Our target is a DUF1244 domain-containing protein: MNSNADPLDDLDDVQAAAAFRRLVRHLRHRHDAQNIELMGLTGFCRNCLADWIRDAGYPGDKEAARAVIHGMPSAQWKERFQSPATPEQIAAMEASLSKNTQD

Our starting minibinder is: SLRREFERLVRIFRMIPKIYAPGPISEEQARYILEEIAEKGEGMSDEEIRRLIEKYFSKIGLPYERALPLVDLIIAFVNRPGAKEFIRSR

Computed backbone of the complex, before any changes:
């Protein structure tokens, strides 16, 4: 295994897991940040993190994984915190996501 | 062009359910729904097209009220001159 190509690959699994949990809890705290806004800024959102834990082997279905990330059932989060999309948010998301597949 | 506009609409429509519905839809499903709306929407008023869109959105669990900008983009495409001919020629 080439562990010297990228310092991120040298990060110990315990440290990486602790940092990931801190990231997720921070995103829960910042429930004012809409998933569509995160998509527009960074090309991913909380739902992407749910997909990524499933990609890594989490055995639950999509809803279970979303609940792990959001800290509550997805329907409850949407009711409490999710606002309707705006045209600007959709445009920003479209532009950002085109960069995710850059070649 | 109508092709470029349609492909943009497909990309946007695919992404919105990931955020606002229980899960994503496939590219094929997004194309199918948009083609159905464009074909069935021929000759309809904007309000009739909105009701048609709401019906398809409910089938995939996408809350119509939370995705109104997407609804507007779909109506704009359906109302483009030549849109139905473009869809039927595919």
């Amino acid at each position: 295994m080439n562990s010297n190509a990228d310092p991120l690959d040298d990060l110990d699994d315990v440290q990486a897991a602790a940092a990931f949990r801190r990231l997720v809890r921070h995103l829960r705290h910042r429930h004012d940040a809409q998933n569509i806004e995160l998509m527009g800024l960074t090309g991913f959102c909380r739902n992407c993190l749910a997909d990524w834990i499933r990609d890594a082997g989490y055995p639950g279905d999509k809803e279970a994984a979303r609940a792990v990330i959001h800290g509550m059932p997805s329907a409850q989060w949407k009711e409490r915190f999710q606002s309707p999309a705006t045209p600007e948010q959709i445009a920003a998301m479209e532009a950002s996501l085109s960069k995710n597949t850059q070649d | 062009s109508l092709r470029r506009e349609f492909e943009r609409l497909v990309r946007i429509f695919r992404m919105i359910p990931k955020i606002y519905a229980p899960g994503p839809i496939s590219e094929e499903q997004a194309r199918y729904i948009l083609e159905e709306i464009a074909e069935k929407g021929e000759g309809m008023s904007d309000e009739e097209i909105r009701r048609l869109i709401e019906k398809y959105f409910s089938k995939i669990g996408l809350p119509y009220e939370r995705a109104l900008p997407l609804v507007d983009l779909i109506i704009a495409f359906v109302n483009r001159p030549g849109a139905k001919e473009f869809i039927r020629s595919r």

The structures here are computed, so take every effect on binding as a prediction rather than a measurement.

We begin with Ile16Tyr and Ile19Tyr, both in the binder's first helix. Ile16 rests on the target's Ile90 and Met93, and Ile19 on its Ile36. The predicted effect on binding is severely detrimental. No reliable complex emerges; perhaps the rings are too bulky, though we cannot blame either one alone. The starting design remains the parent, the best design so far.

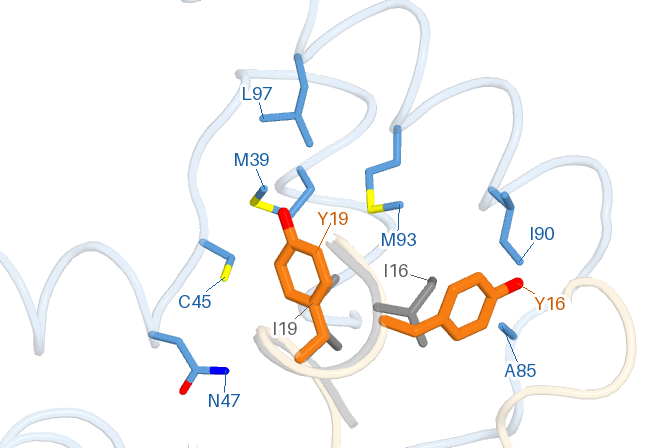
Ile16Tyr and Ile19Tyr are overlaid on the parent's pose, with old side chains gray, new ones orange, and target residues, including Met39, Ile90 and Met93, blue. Here and below, any dashes link polar atoms that lie close in one sampled model; the text counts only contacts that most of the models share.

Arg8Met, in the same helix, replaces an arginine that lies against target Glu94 and forms a salt bridge with it. In terms of modelled binding, this makes the variant far inferior to the parent. Its placement becomes uncertain. Methionine is long but uncharged, which suggests that the charge pairing matters.

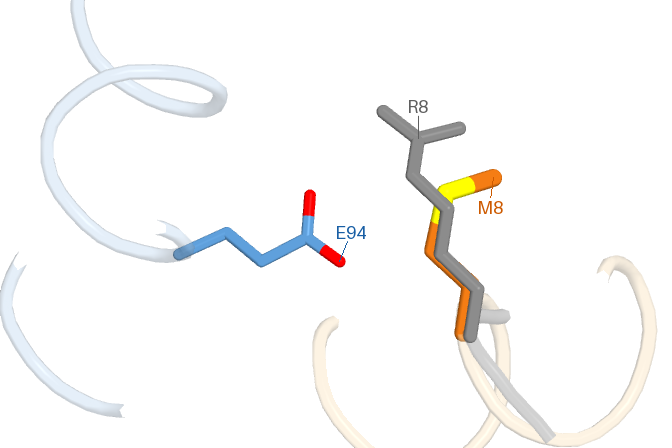
Arg8Met is overlaid on the parent's pose beside target Glu94.

Now take Ile16Val with Ala21Glu. Ile16 touches target Ile90 and Met93, while Ala21, in the following loop, hydrogen-bonds through its backbone to target Lys78. The pair is expected to make a much looser binder, with no convincing docked arrangement. Valine may fall short of its hydrophobic partners, or the loop may not accommodate glutamate there.

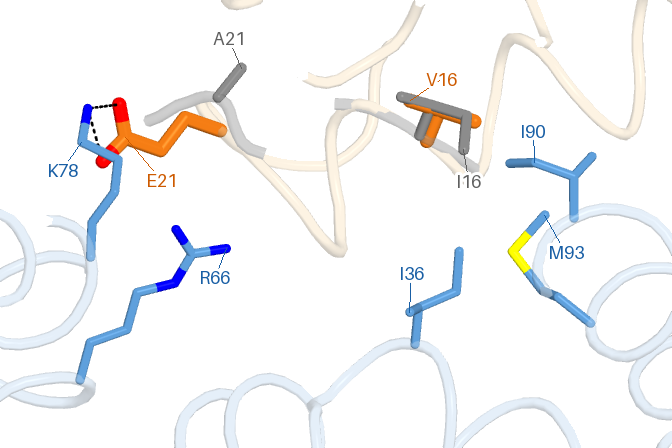
Ile16Val and Ala21Glu appear with target Arg66, Lys78, Ile90 and Met93.

Arg8Asn returns us to the first-helix arginine that pairs with target Glu94. The computed binding verdict: greatly worsened. We get no dependable binding mode. Since both a greasy and a polar replacement fare badly, the missing positive charge is the simplest explanation.

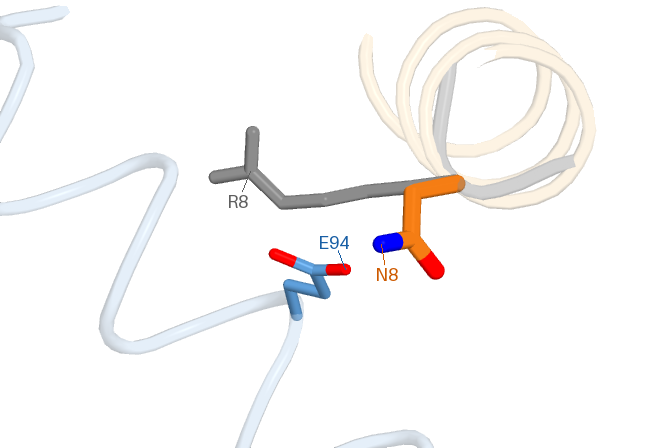
Arg8Asn is superimposed on the parent's pose next to target Glu94.

Lys18Tyr changes a first-helix lysine that forms a salt bridge with target Asp51, while its backbone hydrogen-bonds to target Asn47 and Arg66. With this mutation, the binder is predicted to bind more avidly, and the variant becomes the parent. Tyrosine keeps those backbone bonds and settles against target Asn47, Cys48 and Asp51, hydrogen-bonding to Asp51 and to the backbones of the other two. A ring with a polar tip apparently outweighs the lost salt bridge.

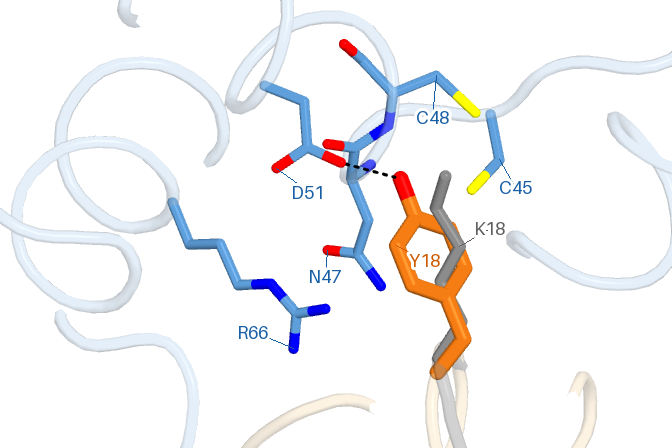
Lys18Tyr is shown among target Asn47, Cys48, Asp51 and Arg66.

Next door, Ile19Leu reshapes the side chain that leans on target Ile36. The expected effect on binding is neutral, so we keep isoleucine. Leucine retains that contact, reaches target Asn35 and Met39, and bonds through its backbone to target Gln82. Meanwhile, binder Ala21 loses a backbone bond to target Arg66, so gains and losses may cancel.

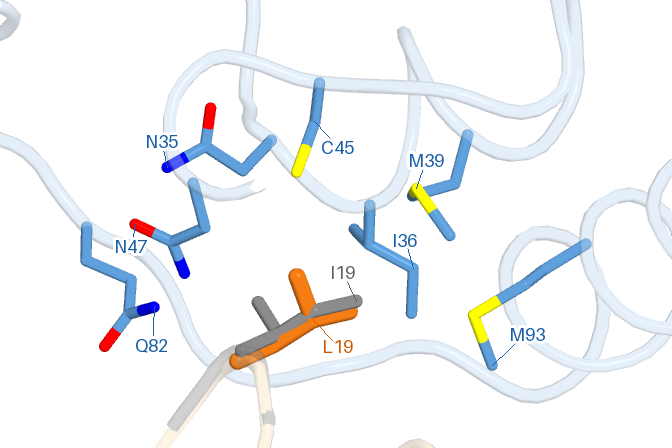
Ile19Leu appears with target Asn35, Ile36, Met39 and Gln82.

Tyr18Ser exchanges the first-helix ring lying against target Asn47, Cys48 and Asp51 for a small polar side chain. In predicted binding, this leaves the variant far inferior to the parent. It cannot be placed with confidence. Serine also has a hydroxyl, so tyrosine's reach and packing surface are probably what count.

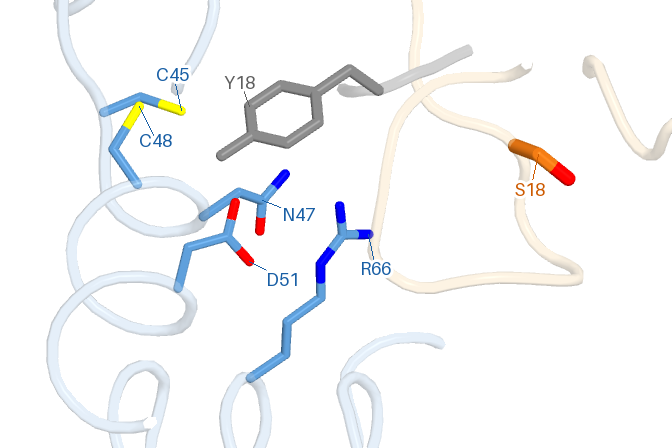
Tyr18Ser is overlaid on the parent's pose near target Asn47, Cys48 and Asp51.

Consider Pro22Asp with Pro69Ala. In the loop, Pro22's backbone hydrogen-bonds to target Arg66; in the fourth helix, Pro69 contacts target Ala85, Thr86, Pro87 and Ile90. Together the mutations are expected to make a tighter binder, and both are carried forward. Ala69 touches just target Thr86 and Pro87, and Asp22 sits near the like-charged target Glu63, neither an obvious benefit. Binder Ile19 gains contact with target Met39 and a backbone bond to target Gln82, so the interface may settle better, but we cannot apportion credit.

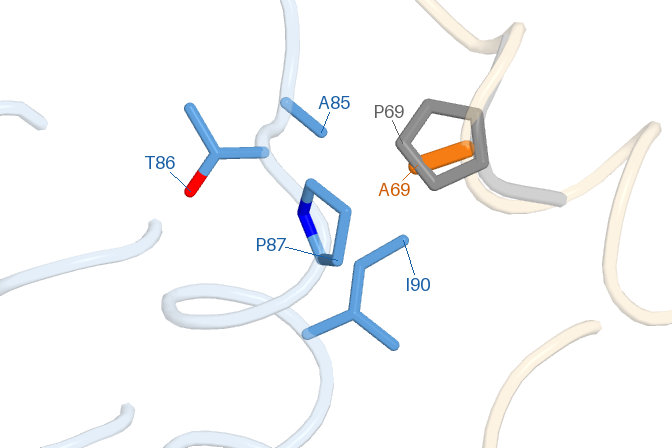
Pro69Ala is shown with target Ala85, Thr86, Pro87 and Ile90.

Ala69Lys puts a long, charged side chain where the fourth helix meets target Thr86 and Pro87. The predicted verdict on binding: sharply worsened. Lysine holds on to Pro87 alone, although binder Ile19 picks up target Asn35. This close approach probably leaves little room for lysine and offers its charge no partner.

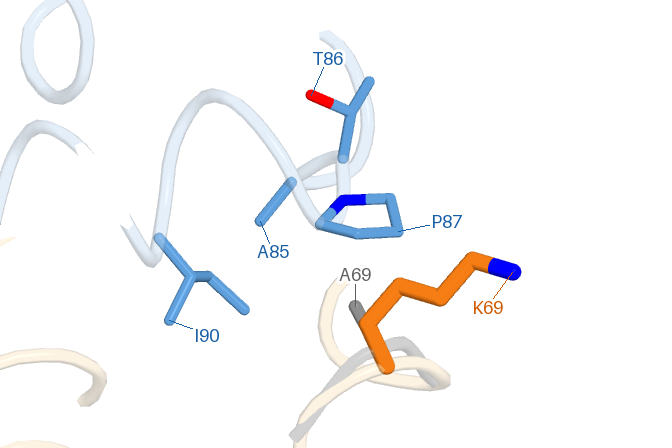
Ala69Lys appears beside target Thr86, Pro87 and Ile90.

One step along that helix, Leu70Met changes a residue that only grazes target Ile90. The binder is expected to bind just as before, and the parent stays. Methionine is equally peripheral, which may explain the tolerance, even though binder Tyr20 loses its hydrogen bond to the backbone of target Ser83.

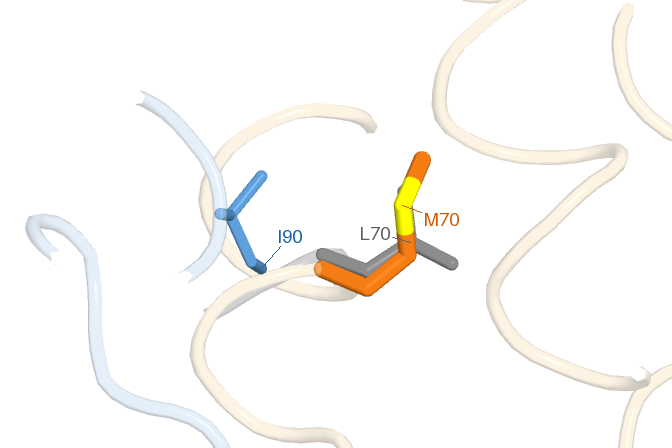
Leu70Met is shown with target Ile90.

Now we combine Ile19Met and Asp22Tyr. In the first helix, Ile19 touches target Ile36 and Met39 and bonds through its backbone to target Gln82; the loop's Asp22 lies near target Glu63. The modelled effect on binding is strongly detrimental. Without a trustworthy complex, we cannot tell whether the flexible methionine, the bulky tyrosine or both are responsible.

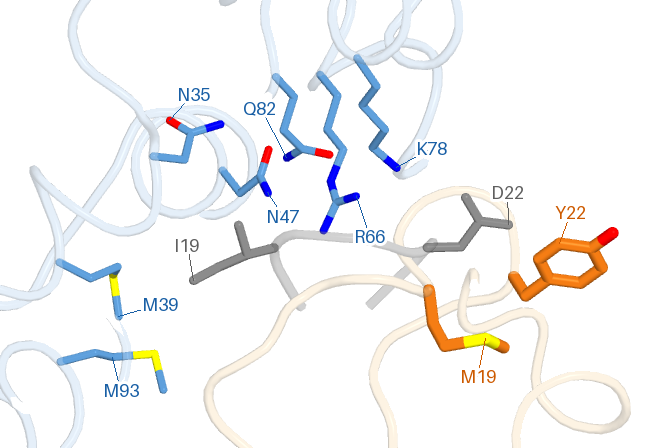
Ile19Met and Asp22Tyr are overlaid on the parent's pose near target Met39, Arg66, Lys78 and Gln82.

Arg66Leu and Ala69Leu both sit in the fourth helix. The binder's own Arg66 hydrogen-bonds to the backbones of target Lys78 and Gln82 and pairs backbone to backbone with target Ala85; Ala69 meets target Thr86 and Pro87. In terms of computed binding, this variant is far inferior to the parent. Leu66 loses those bonds and merely brushes target Ala85 and Ile90, while Leu69 contacts target Pro87 and Ile90. Binder Ile19 and Tyr20 lose hydrogen bonds too. Lost polar anchoring or crowding at 69 could each explain it.

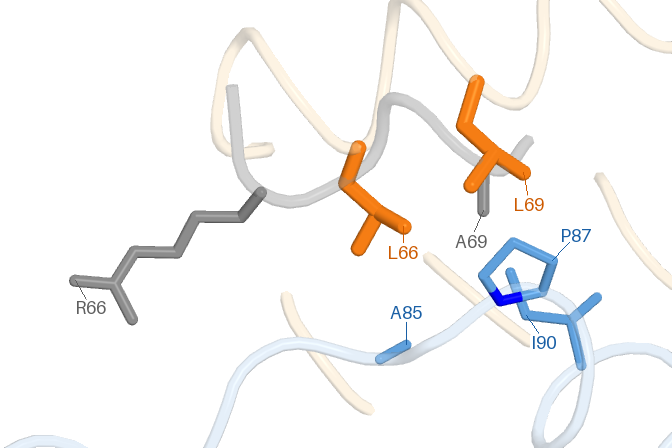
Arg66Leu and Ala69Leu appear with target Ala85, Pro87 and Ile90, with the parent overlaid on the new pose.

Ile16Thr makes the first-helix residue resting on target Ile90 smaller and more polar. This is predicted to give a looser binder than the parent. Threonine loses that contact and only skims target Met93, suggesting that this patch needs a larger hydrophobic partner.

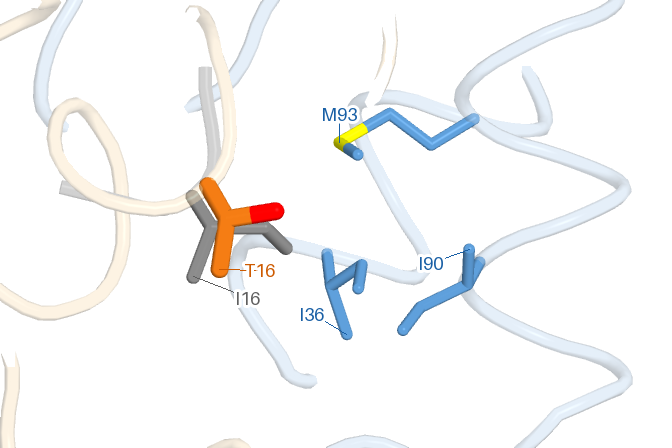
Ile16Thr is shown with target Ile36, Ile90 and Met93.

Next come Pro17Val and Arg66Gln. Pro17, in the first helix, has no lasting target contact; binder Arg66, in the fourth, bonds to the backbones of target Lys78, Gln82 and Ala85. The computed binding verdict: improved, so both mutations join the parent. Gln66 gives up target Lys78 but keeps the other bonds, adds another to target Gln82 and lies against target Pro84. Its amide seems well suited to this loop. Val17 still makes no steady contact, yet replacing proline could relax the helix, so either mutation may contribute.

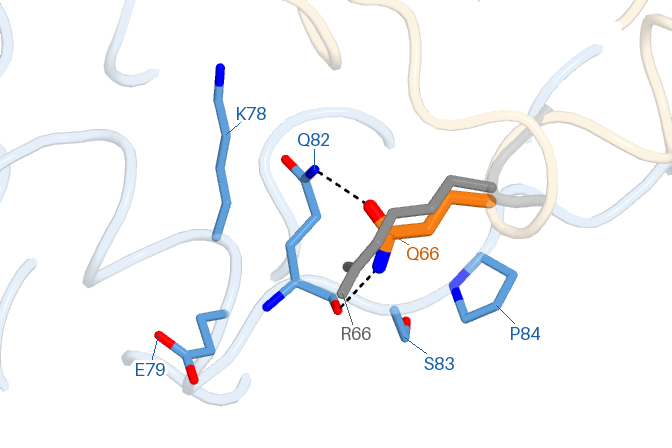
The binder's Arg66Gln appears with target Lys78, Gln82, Ser83 and Pro84.

Ile19His with Gln66Arg alters both helices. Ile19 nestles against target Asn35, Ile36 and Met39, and Gln66 engages target Gln82, Pro84 and Ala85. With this pair, the binder is expected to bind far less avidly. Histidine trades target Ile36 for Cys45, and binder Met15, Ile16 and Tyr18 each lose an interaction, although the arginine gains a salt bridge to target Glu79. A polar ring may disturb the hydrophobic cluster, but the reversal at 66 could share the blame.

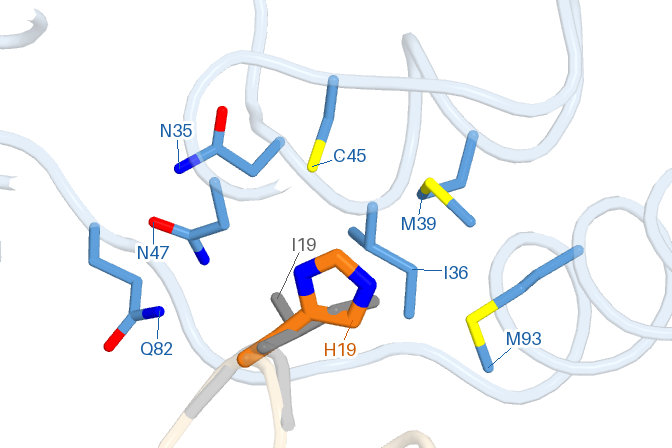
Ile19His is shown among target Asn35, Ile36, Met39 and Cys45.

Take Ile16Ala with Leu73Ala. The first helix's Ile16 sits against target Ile90 and Met93, while the fourth helix's Leu73 just brushes that same Ile90. The predicted effect on binding is heavily detrimental. Neither alanine keeps a steady contact, and binder Tyr20 loses its bond to the backbone of target Ala85. Lost packing at 16 would fit the threonine result, though Leu73 may matter too.

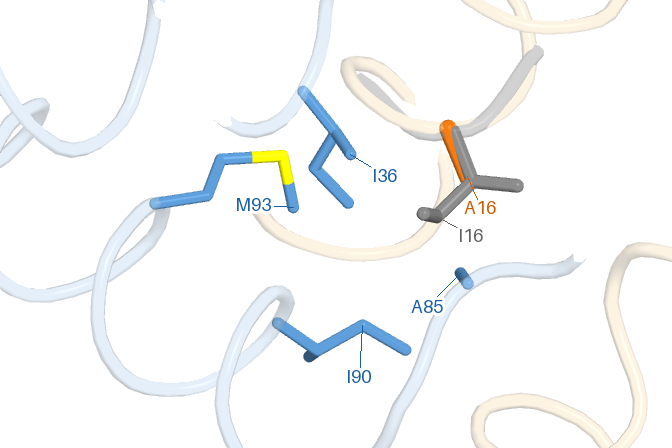
Ile16Ala appears with target Ala85, Ile90 and Met93.

Met15Val and Tyr20Ile both fall in the first helix. Met15 touches target Met39, Met93 and Leu97. Tyr20 lies against target Ile36, Gln82 and Ala85 and hydrogen-bonds to the target backbone at Ser83 and Ala85. In modelled binding, the variant is inferior to the parent. Valine no longer reaches target Met39, and Ile20 makes only a backbone bond to target Gln82. Reduced packing at either position is a plausible cause.

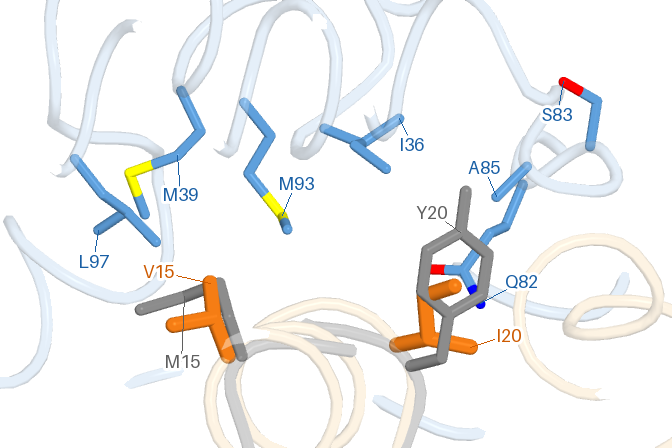
Met15Val and Tyr20Ile are shown with target Met39, Gln82, Ala85, Met93 and Leu97.

Tyr20Leu changes only that tyrosine, with its packing and its bonds to target Ser83 and Ala85. This is predicted to make the binder neither tighter nor looser, and we keep tyrosine. Leucine rests against target Gln82 and bonds to it through its own backbone, while binder Ile19 gains target Met93. The tyrosine's hydrogen bonds therefore seem replaceable.

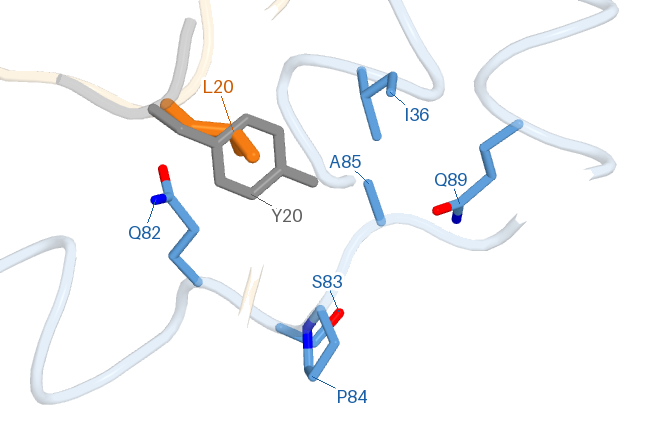
Tyr20Leu appears with target Ile36, Gln82, Ser83 and Ala85.

Ala69Leu, now on its own, enlarges the fourth-helix residue touching target Pro87. The modelled binding verdict: greatly worsened. Leucine contacts target Pro87 and Ile90, but binder Ile12 loses its hold on Ile90. As with lysine, extra bulk may push the surfaces apart. This also means we cannot pin the earlier double-leucine result on Arg66Leu.

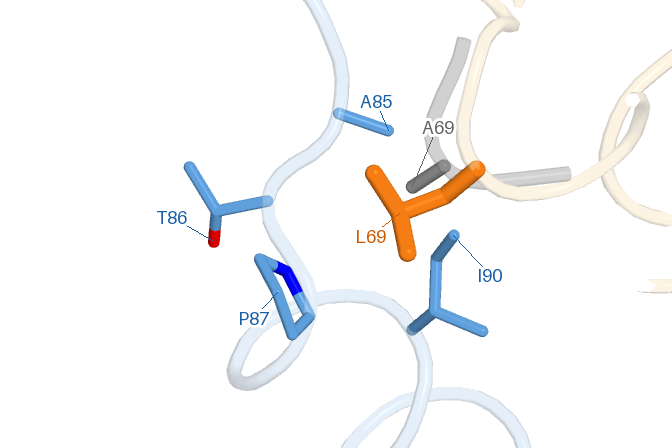
Ala69Leu is shown beside target Thr86, Pro87 and Ile90.

The best design carries Pro17Val, Lys18Tyr, Pro22Asp, Arg66Gln and Pro69Ala, and is predicted to bind far better than the start: SLRREFERLVRIFRMIVYIYADGPISEEQARYILEEIAEKGEGMSDEEIRRLIEKYFSKIGLPYEQALALVDLIIAFVNRPGAKEFIRSR

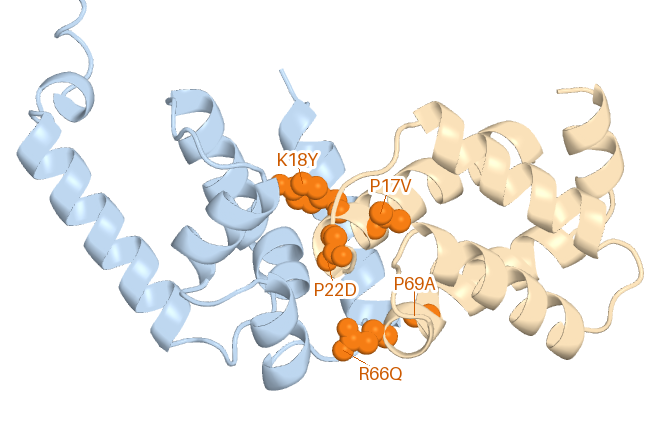
The whole final complex shows the target in pale blue and the binder in pale orange, with side chains that differ from the start as orange spheres.

So what does this target want? Along the binder's first helix, the predictions favor a positive Arg8 opposite target Glu94, and Tyr18 to pack and hydrogen-bond around target Asn47, Cys48 and Asp51. They favor hydrophobic residues facing the target's Ile36, Met39, Ile90 and Met93: isoleucine at 16 and isoleucine or leucine at 19, alongside Ile12 and Met15, whose individual roles are untested. Position 20 accepts tyrosine or leucine.

In the fourth helix, they favor a hydrogen-bonding glutamine at 66 and a small alanine at 69, though these arrive together with Val17 and Asp22, respectively. They advise against neutralizing position 8, shrinking 16 or 18, and putting a large side chain at 69.